The target is diacetyl reductase from Gammaproteobacteria, and the sequence used may be just one domain of it. The site spans an exposed strand, a neighbouring helix and the loops around them.

Target sequence: MVRQPWSPVAVAAEGVTVNALCPGIVGTGMWRGEDGLANRWREAGESEQASWERHQKTLLPQGEAQTPEDMGQLAIYLACAEHVTGQAIAVDGGFSL

Starting minibinder, 83 residues: MRNRIYLTRNGKDAAGLEVDSNGRISFYYDGMSDDPEERRKDIELFLDIVEAIRKLIEEDPDLPIKMPPKVYYDPEKDEIIQQ

Predicted complex (target, then binder):
Amino acid sequence: MVRQPWSPVAVAAEGVTVNALCPGIVGTGMWRGEDGLANRWREAGESEQASWERHQKTLLPQGEAQTPEDMGQLAIYLACAEHVTGQAIAVDGGFSL
Amino acid sequence: MRNRIYLTRNGKDAAGLEVDSNGRISFYYDGMSDDPEERRKDIELFLDIVEAIRKLIEEDPDLPIKMPPKVYYDPEKDEIIQQ
Repeated sequence: MVRQPWSPVAVAAEGVTVNALCPGIVGTGMWRGEDGLANRWREAGESEQASWERHQKTLLPQGEAQTPEDMGQLAIYLACAEHVTGQAIAVDGGFSL
Repeated sequence: MRNRIYLTRNGKDAAGLEVDSNGRISFYYDGMSDDPEERRKDIELFLDIVEAIRKLIEEDPDLPIKMPPKVYYDPEKDEIIQQ
């Protein structure tokens, strides 16, 4: 950790909330493309696309990767929420279970 | 009032956003993985989320949040630029 986050308890009296958003599996460069995990973890005869679909289904209880928009929706909610603080909320299709 | 949302990847809280009492969002970035390839991928996700937030706010004018700045990444300084 490069920097210590603000303590939710220490700032709560000032009306400040502090929360964490925890992404799961998102179809960005970590997973997709020539250097992505889906391509590197292909089975014999499997295309990168087929590998990506298989990993979504096998790693995620919901069977589908999340999107940046899924993250943005929660971020906006938390930005406006007055009474949610000290939470670490996974938007991950069950990946972390 | 100032609300803070951290983006946590691999147990790291190196990036995120703050919103002040006037509905102004600013983004922050305190560095990510020392591995250049992991860092690039983490930055890609962060910037995609920033753009998704900007699009969602543009699409919902009733939100009490002002249009956030555009965010760019300077790989030579390992810093974000907001405008």

At the start, the binder's first strand paired with the target's strand from Thr17 to Leu21, while its first helix lay along the target from Pro68 to Ile76. All structures and binding effects described here were computed rather than measured. Each round made substitutions in the template, the best binder up to that point.

## Round 1: positions 2, 4 and 63

Before Arg2→Tyr + Arg4→Pro + Leu63→Ile, Arg2 grazed the target, Arg4 touched target Trp6 and paired with the backbone of Thr17 and Asn19, and Leu63 met target Ile76. With these substitutions, the modelled complex seemed more loosely bound. Tyr2 reached target Trp6 and Ile63 kept its contact, but Pro4 lost the Thr17 pairing. Proline has no backbone NH and may have frayed the strand, though its effect was not isolated.

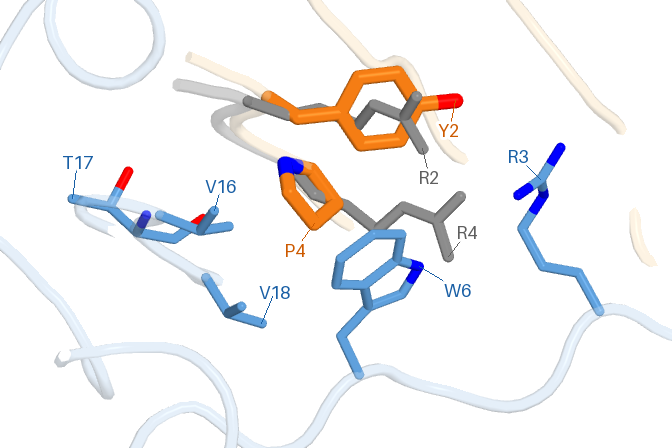
Arg4→Pro and Arg2→Tyr near target Trp6, Thr17 and Val18, with old side chains gray, new ones orange and target residues blue. Throughout, dashed lines are the polar contacts of just the one model drawn; the text counts only contacts that most of the models share.

## Round 2: positions 45, 48 and 65

Leu45→Gln + Asp48→Thr + Ile65→Val replaced residues touching target Pro23 and Val26, Pro68, and Cys80, respectively. Against the template, the predicted outcome was a wash. Gln45 traded its nonpolar contacts for a hydrogen bond to target Thr28, perhaps an even exchange, while Thr48 and Val65 kept the old partners.

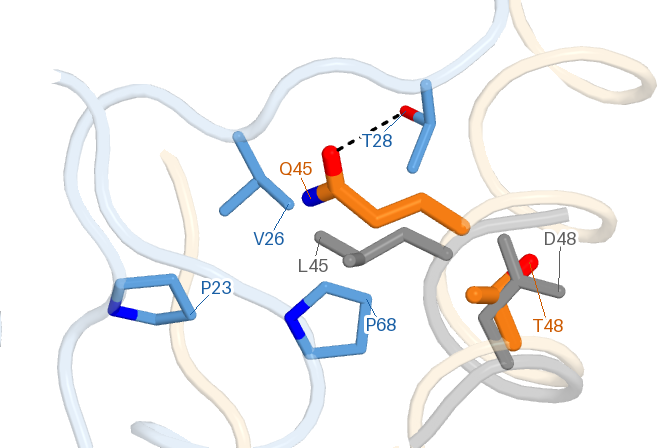
Leu45→Gln and Asp48→Thr with target Pro23, Val26, Thr28 and Pro68.

## Round 3: position 30

Asp30→Glu lengthened a loop residue resting against target Arg3. This form was predicted to grip the target about as tightly. Glu30 added a hydrogen bond to the Arg3 backbone, apparently worth little in a loop.

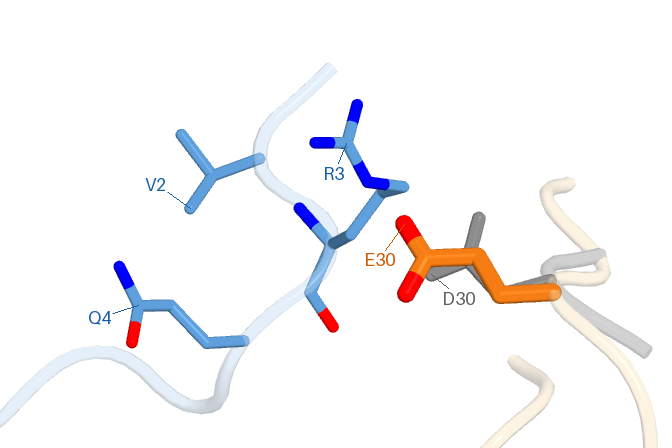
Asp30→Glu beside target Val2, Arg3 and Gln4.

## Round 4: positions 3, 5 and 17

Next came Asn3→Gln + Ile5→Ala + Leu17→Tyr. Asn3 had hydrogen-bonded to target Thr17 and Ala79, Ile5 had nestled against Leu78 and Ala79, and Leu17 had brushed Ala75. The computed complex seemed more loosely bound. Tyr17 bonded to the backbone of target Ala75, but Gln3 and Ala5 hardly reached the target, so losses along the strand probably outweighed that addition.

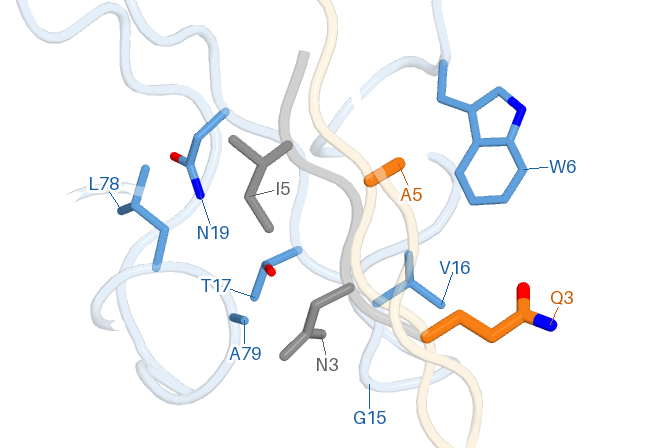
Asn3→Gln and Ile5→Ala near target Thr17, Asn19, Leu78 and Ala79.

## Round 5: position 48

Asp48→Ser changed a helix residue lying against target Pro68. The predicted outcome was a gain, and this became the template. Ser48 kept the contact, while binder Lys41 bonded to the backbone of target Asp35 and binder Glu44 reached target Thr28. A small neutral group may suit the proline's nonpolar ring better than a carboxylate. Threonine had brought no net gain in round 2, but other substitutions accompanied it.

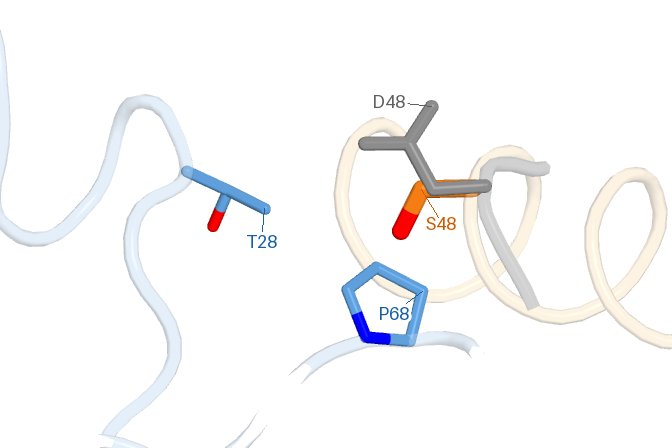
Asp48→Ser with target Thr28 and Pro68.

## Round 6: position 7

Leu7→Glu put a charge where the first strand touched target Pro23. This form was predicted to grip less tightly and was dropped. The binder shifted: Glu7 paired with the backbone of target Leu21 but left Pro23, and binder Asn3 lost target Thr17. The nonpolar patch probably accommodated a carboxylate poorly.

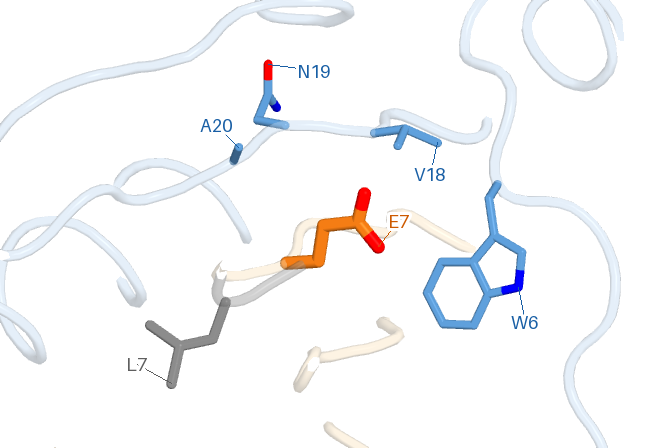
Leu7→Glu near target Val18, Asn19 and Ala20, with the old binder laid onto the new pose.

## Round 7: position 49

Ile49→Leu moved the branch in a side chain contacting target Pro68 and Met71. The modelled complex seemed far more loosely bound. Leu49 kept only Met71, and farther away binder Glu18 lost its salt bridge and Tyr28 its contact with target Arg3. Isoleucine's shape may help seat the helix, although the local change hardly explains so large a loss.

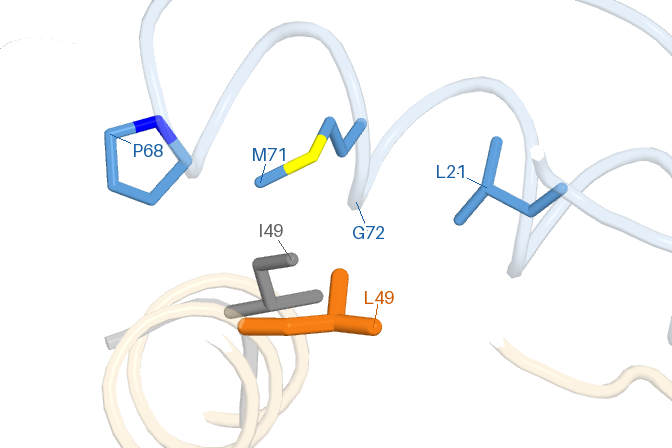
Ile49→Leu among target Leu21, Pro68, Met71 and Gly72.

## Round 8: positions 1, 4 and 65

Before Met1→Pro + Arg4→Ile + Ile65→Leu, Met1 had no stable contact, Arg4 touched target Trp6 near the like-charged Arg3, and Ile65 touched target Cys80. The predicted outcome was a gain, and all three were carried forward. Pro1 met target Trp6, Ile4 covered Trp6, Val16 and Val18 with strand pairing intact, and Leu65 spread across Ile76, Ala79 and Cys80. Wider nonpolar contact and less charge repulsion probably helped, but no single substitution could be credited.

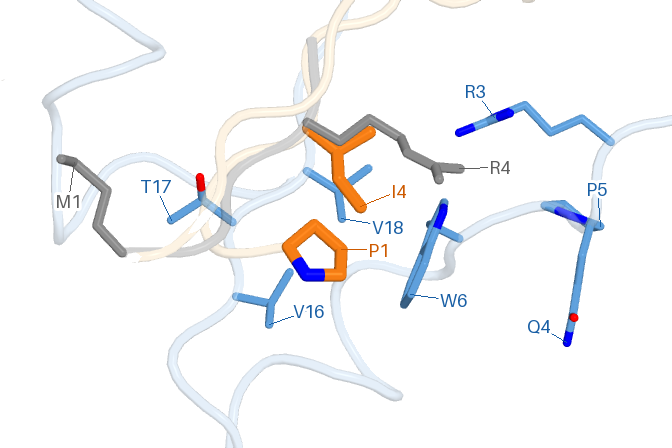
Arg4→Ile and Met1→Pro near target Arg3, Trp6, Val16 and Val18.

## Round 9: position 28

Tyr28→Phe removed the hydroxyl from a ring leaning on target Arg3. This form was predicted to grip about as tightly. Phe28 made no lasting contact, suggesting that the original one contributed little.

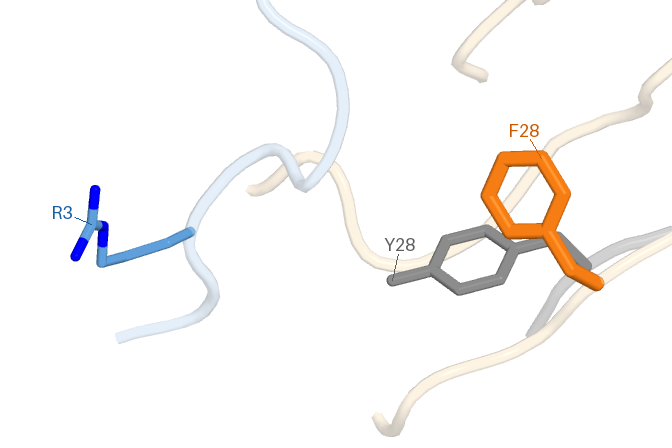
Tyr28→Phe with target Arg3.

## Round 10: positions 3, 8 and 26

Asn3→Arg + Thr8→Val + Ser26→Glu followed. Asn3 had hydrogen-bonded to target Thr17 and Ala81, Thr8 had paired with the backbone of target Leu21, and Ser26 had no steady partner. The modelled complex seemed about as tightly bound. Arg3 of the binder bonded to the backbone of target Gly15 and Ala81, plausibly replacing what was lost. Val8 kept the pairing, and Glu26 found no partner either.

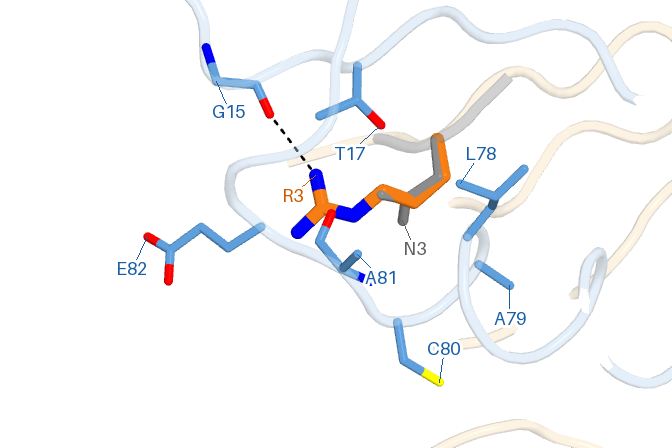
Asn3→Arg among target Gly15, Thr17, Ala79 and Ala81.

## Round 11: position 29

Tyr29→Leu altered a third-strand residue with no consistent target contact. The predicted outcome was a wash. Leu29 only skimmed target Met1, so the position probably lay outside the working interface.

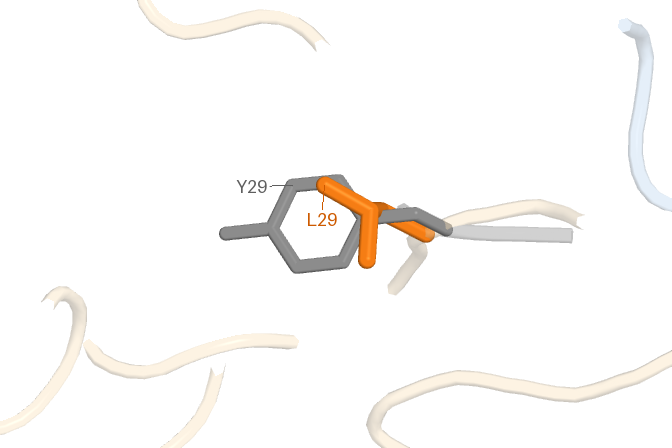
Tyr29→Leu, with no target residue close enough to be drawn.

## Round 12: position 3

Asn3→Arg, now alone, replaced the hydrogen-bond partner of target Thr17 and Ala81. This form was predicted to grip about as tightly as the template. The arginine again bonded to target Gly15 and Ala81 and lay against Thr17 and Ala79, apparently an equivalent way of anchoring the strand.

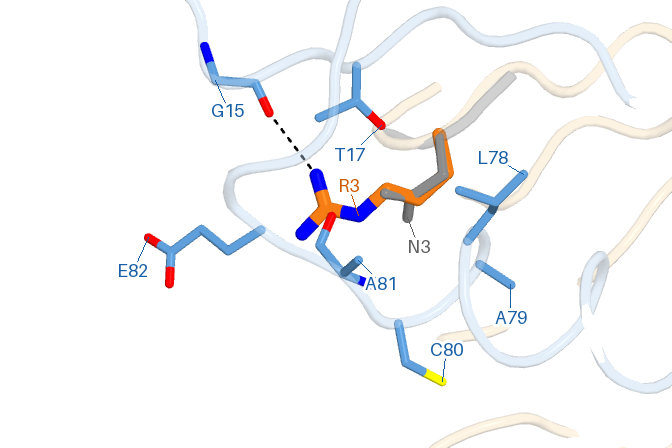
Asn3→Arg near target Gly15, Thr17, Ala79 and Ala81.

## Round 13: positions 3, 8 and 28

Asn3→Arg + Thr8→Val + Tyr28→Phe combined changes at residues touching target Thr17, Ala79 and Ala81, Leu21, and Arg3, respectively. The computed complex seemed about as tightly bound. The new arginine bonded to target Gly15 but not Ala81, Val8 stayed paired, and Phe28 lost contact. These differences were apparently minor even in combination.

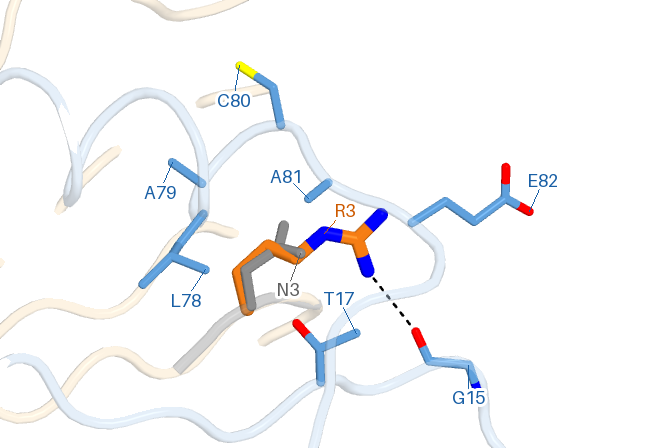
Asn3→Arg with target Gly15, Thr17 and Ala79.

## Round 14: position 8

Thr8→Val by itself removed a hydroxyl from the residue paired with target Leu21. The predicted outcome was a wash. The backbone bond persisted, probably because both side chains are β-branched and suit a strand.

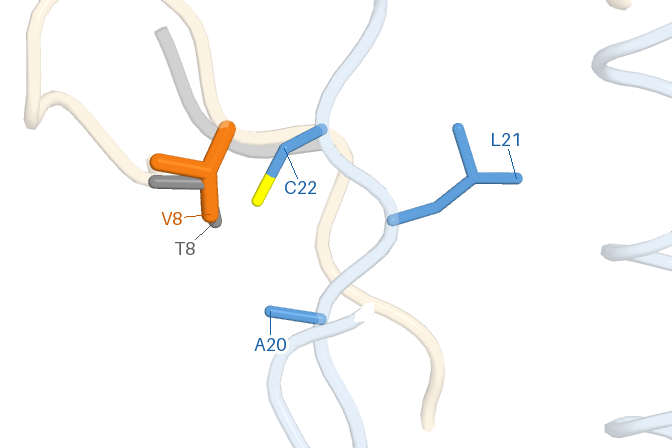
Thr8→Val beside target Ala20, Leu21 and Cys22.

## Round 15: positions 2, 6 and 65

Before Arg2→Ala + Tyr6→Arg + Leu65→Glu, Arg2 paired with target Thr17, Tyr6 covered target Val18 and Ala20 and bonded to the Trp6 backbone, and Leu65 contacted target Ile76, Ala79 and Cys80. This form was predicted to grip far less tightly. Ala2 stayed paired, Arg6 exchanged target Trp6 and Val18 for Gln4, and Glu65 lost all steady contact. Charges on two nonpolar patches were the likely cause, though their shares could not be separated.

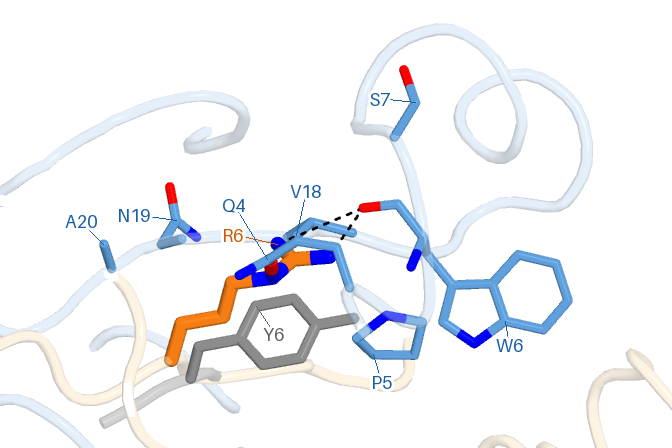
Tyr6→Arg near target Gln4, Trp6, Val18 and Ala20.

## Round 16: position 56

Leu56→Ile changed a helix residue spanning target Glu69, Gly72, Gln73 and Ile76. The modelled complex seemed about as tightly bound, so the template stayed. Ile56 lost only Glu69, suggesting that either isomer could cover this surface.

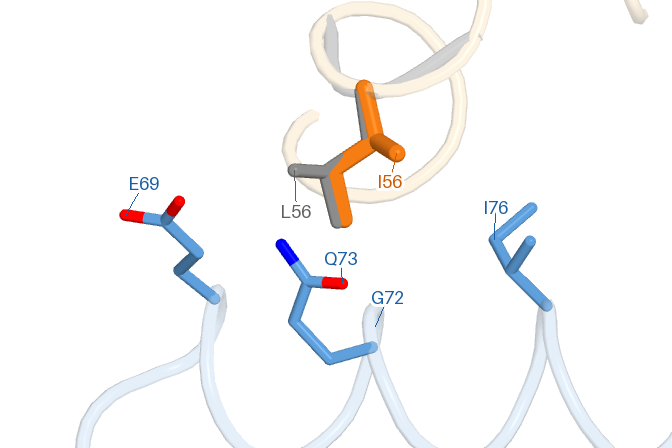
Leu56→Ile against target Glu69, Gly72, Gln73 and Ile76.

## The resulting design and what the target wants

The best design came from round 8 and carried Met1→Pro + Arg4→Ile + Asp48→Ser + Ile65→Leu. It was predicted to bind better than the start, with a confidently modelled interface.

Final sequence: PRNIIYLTRNGKDAAGLEVDSNGRISFYYDGMSDDPEERRKDIELFLSIVEAIRKLIEEDPDLPLKMPPKVYYDPEKDEIIQQ

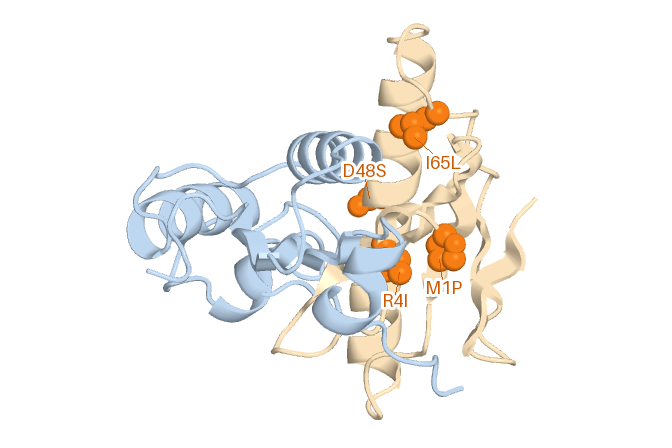
The final complex, with the target pale blue, the binder pale orange and side chains that differ from the start as orange spheres.

The predictions favored an unbroken binder strand paired with target Thr17 to Leu21 and lined with nonpolar side chains: Ile4 over target Trp6, Val16 and Val18, Ile5 against Leu78 and Ala79, Tyr6 over Val18 and Ala20, and Leu7 against Pro23. Binder position 3 accepted asparagine or arginine, both hydrogen-bonding to the target.

On the binder's helix, they favored small, neutral Ser48 beside target Pro68 and specifically Ile49 against Pro68 and Met71. Binder Ile53, Leu56 and Leu65 covered the surface around target Ile76. Positions 8, 28, 29, 30 and 56 tolerated the replacements tried, without benefit.

The clearest substitutions to avoid were Leu7→Glu and Ile49→Leu, each predicted to weaken binding alone. Proline at position 4, glutamine at 3 with alanine at 5, and charges at 6 and 65 also looked unfavorable, but were tested only in combinations.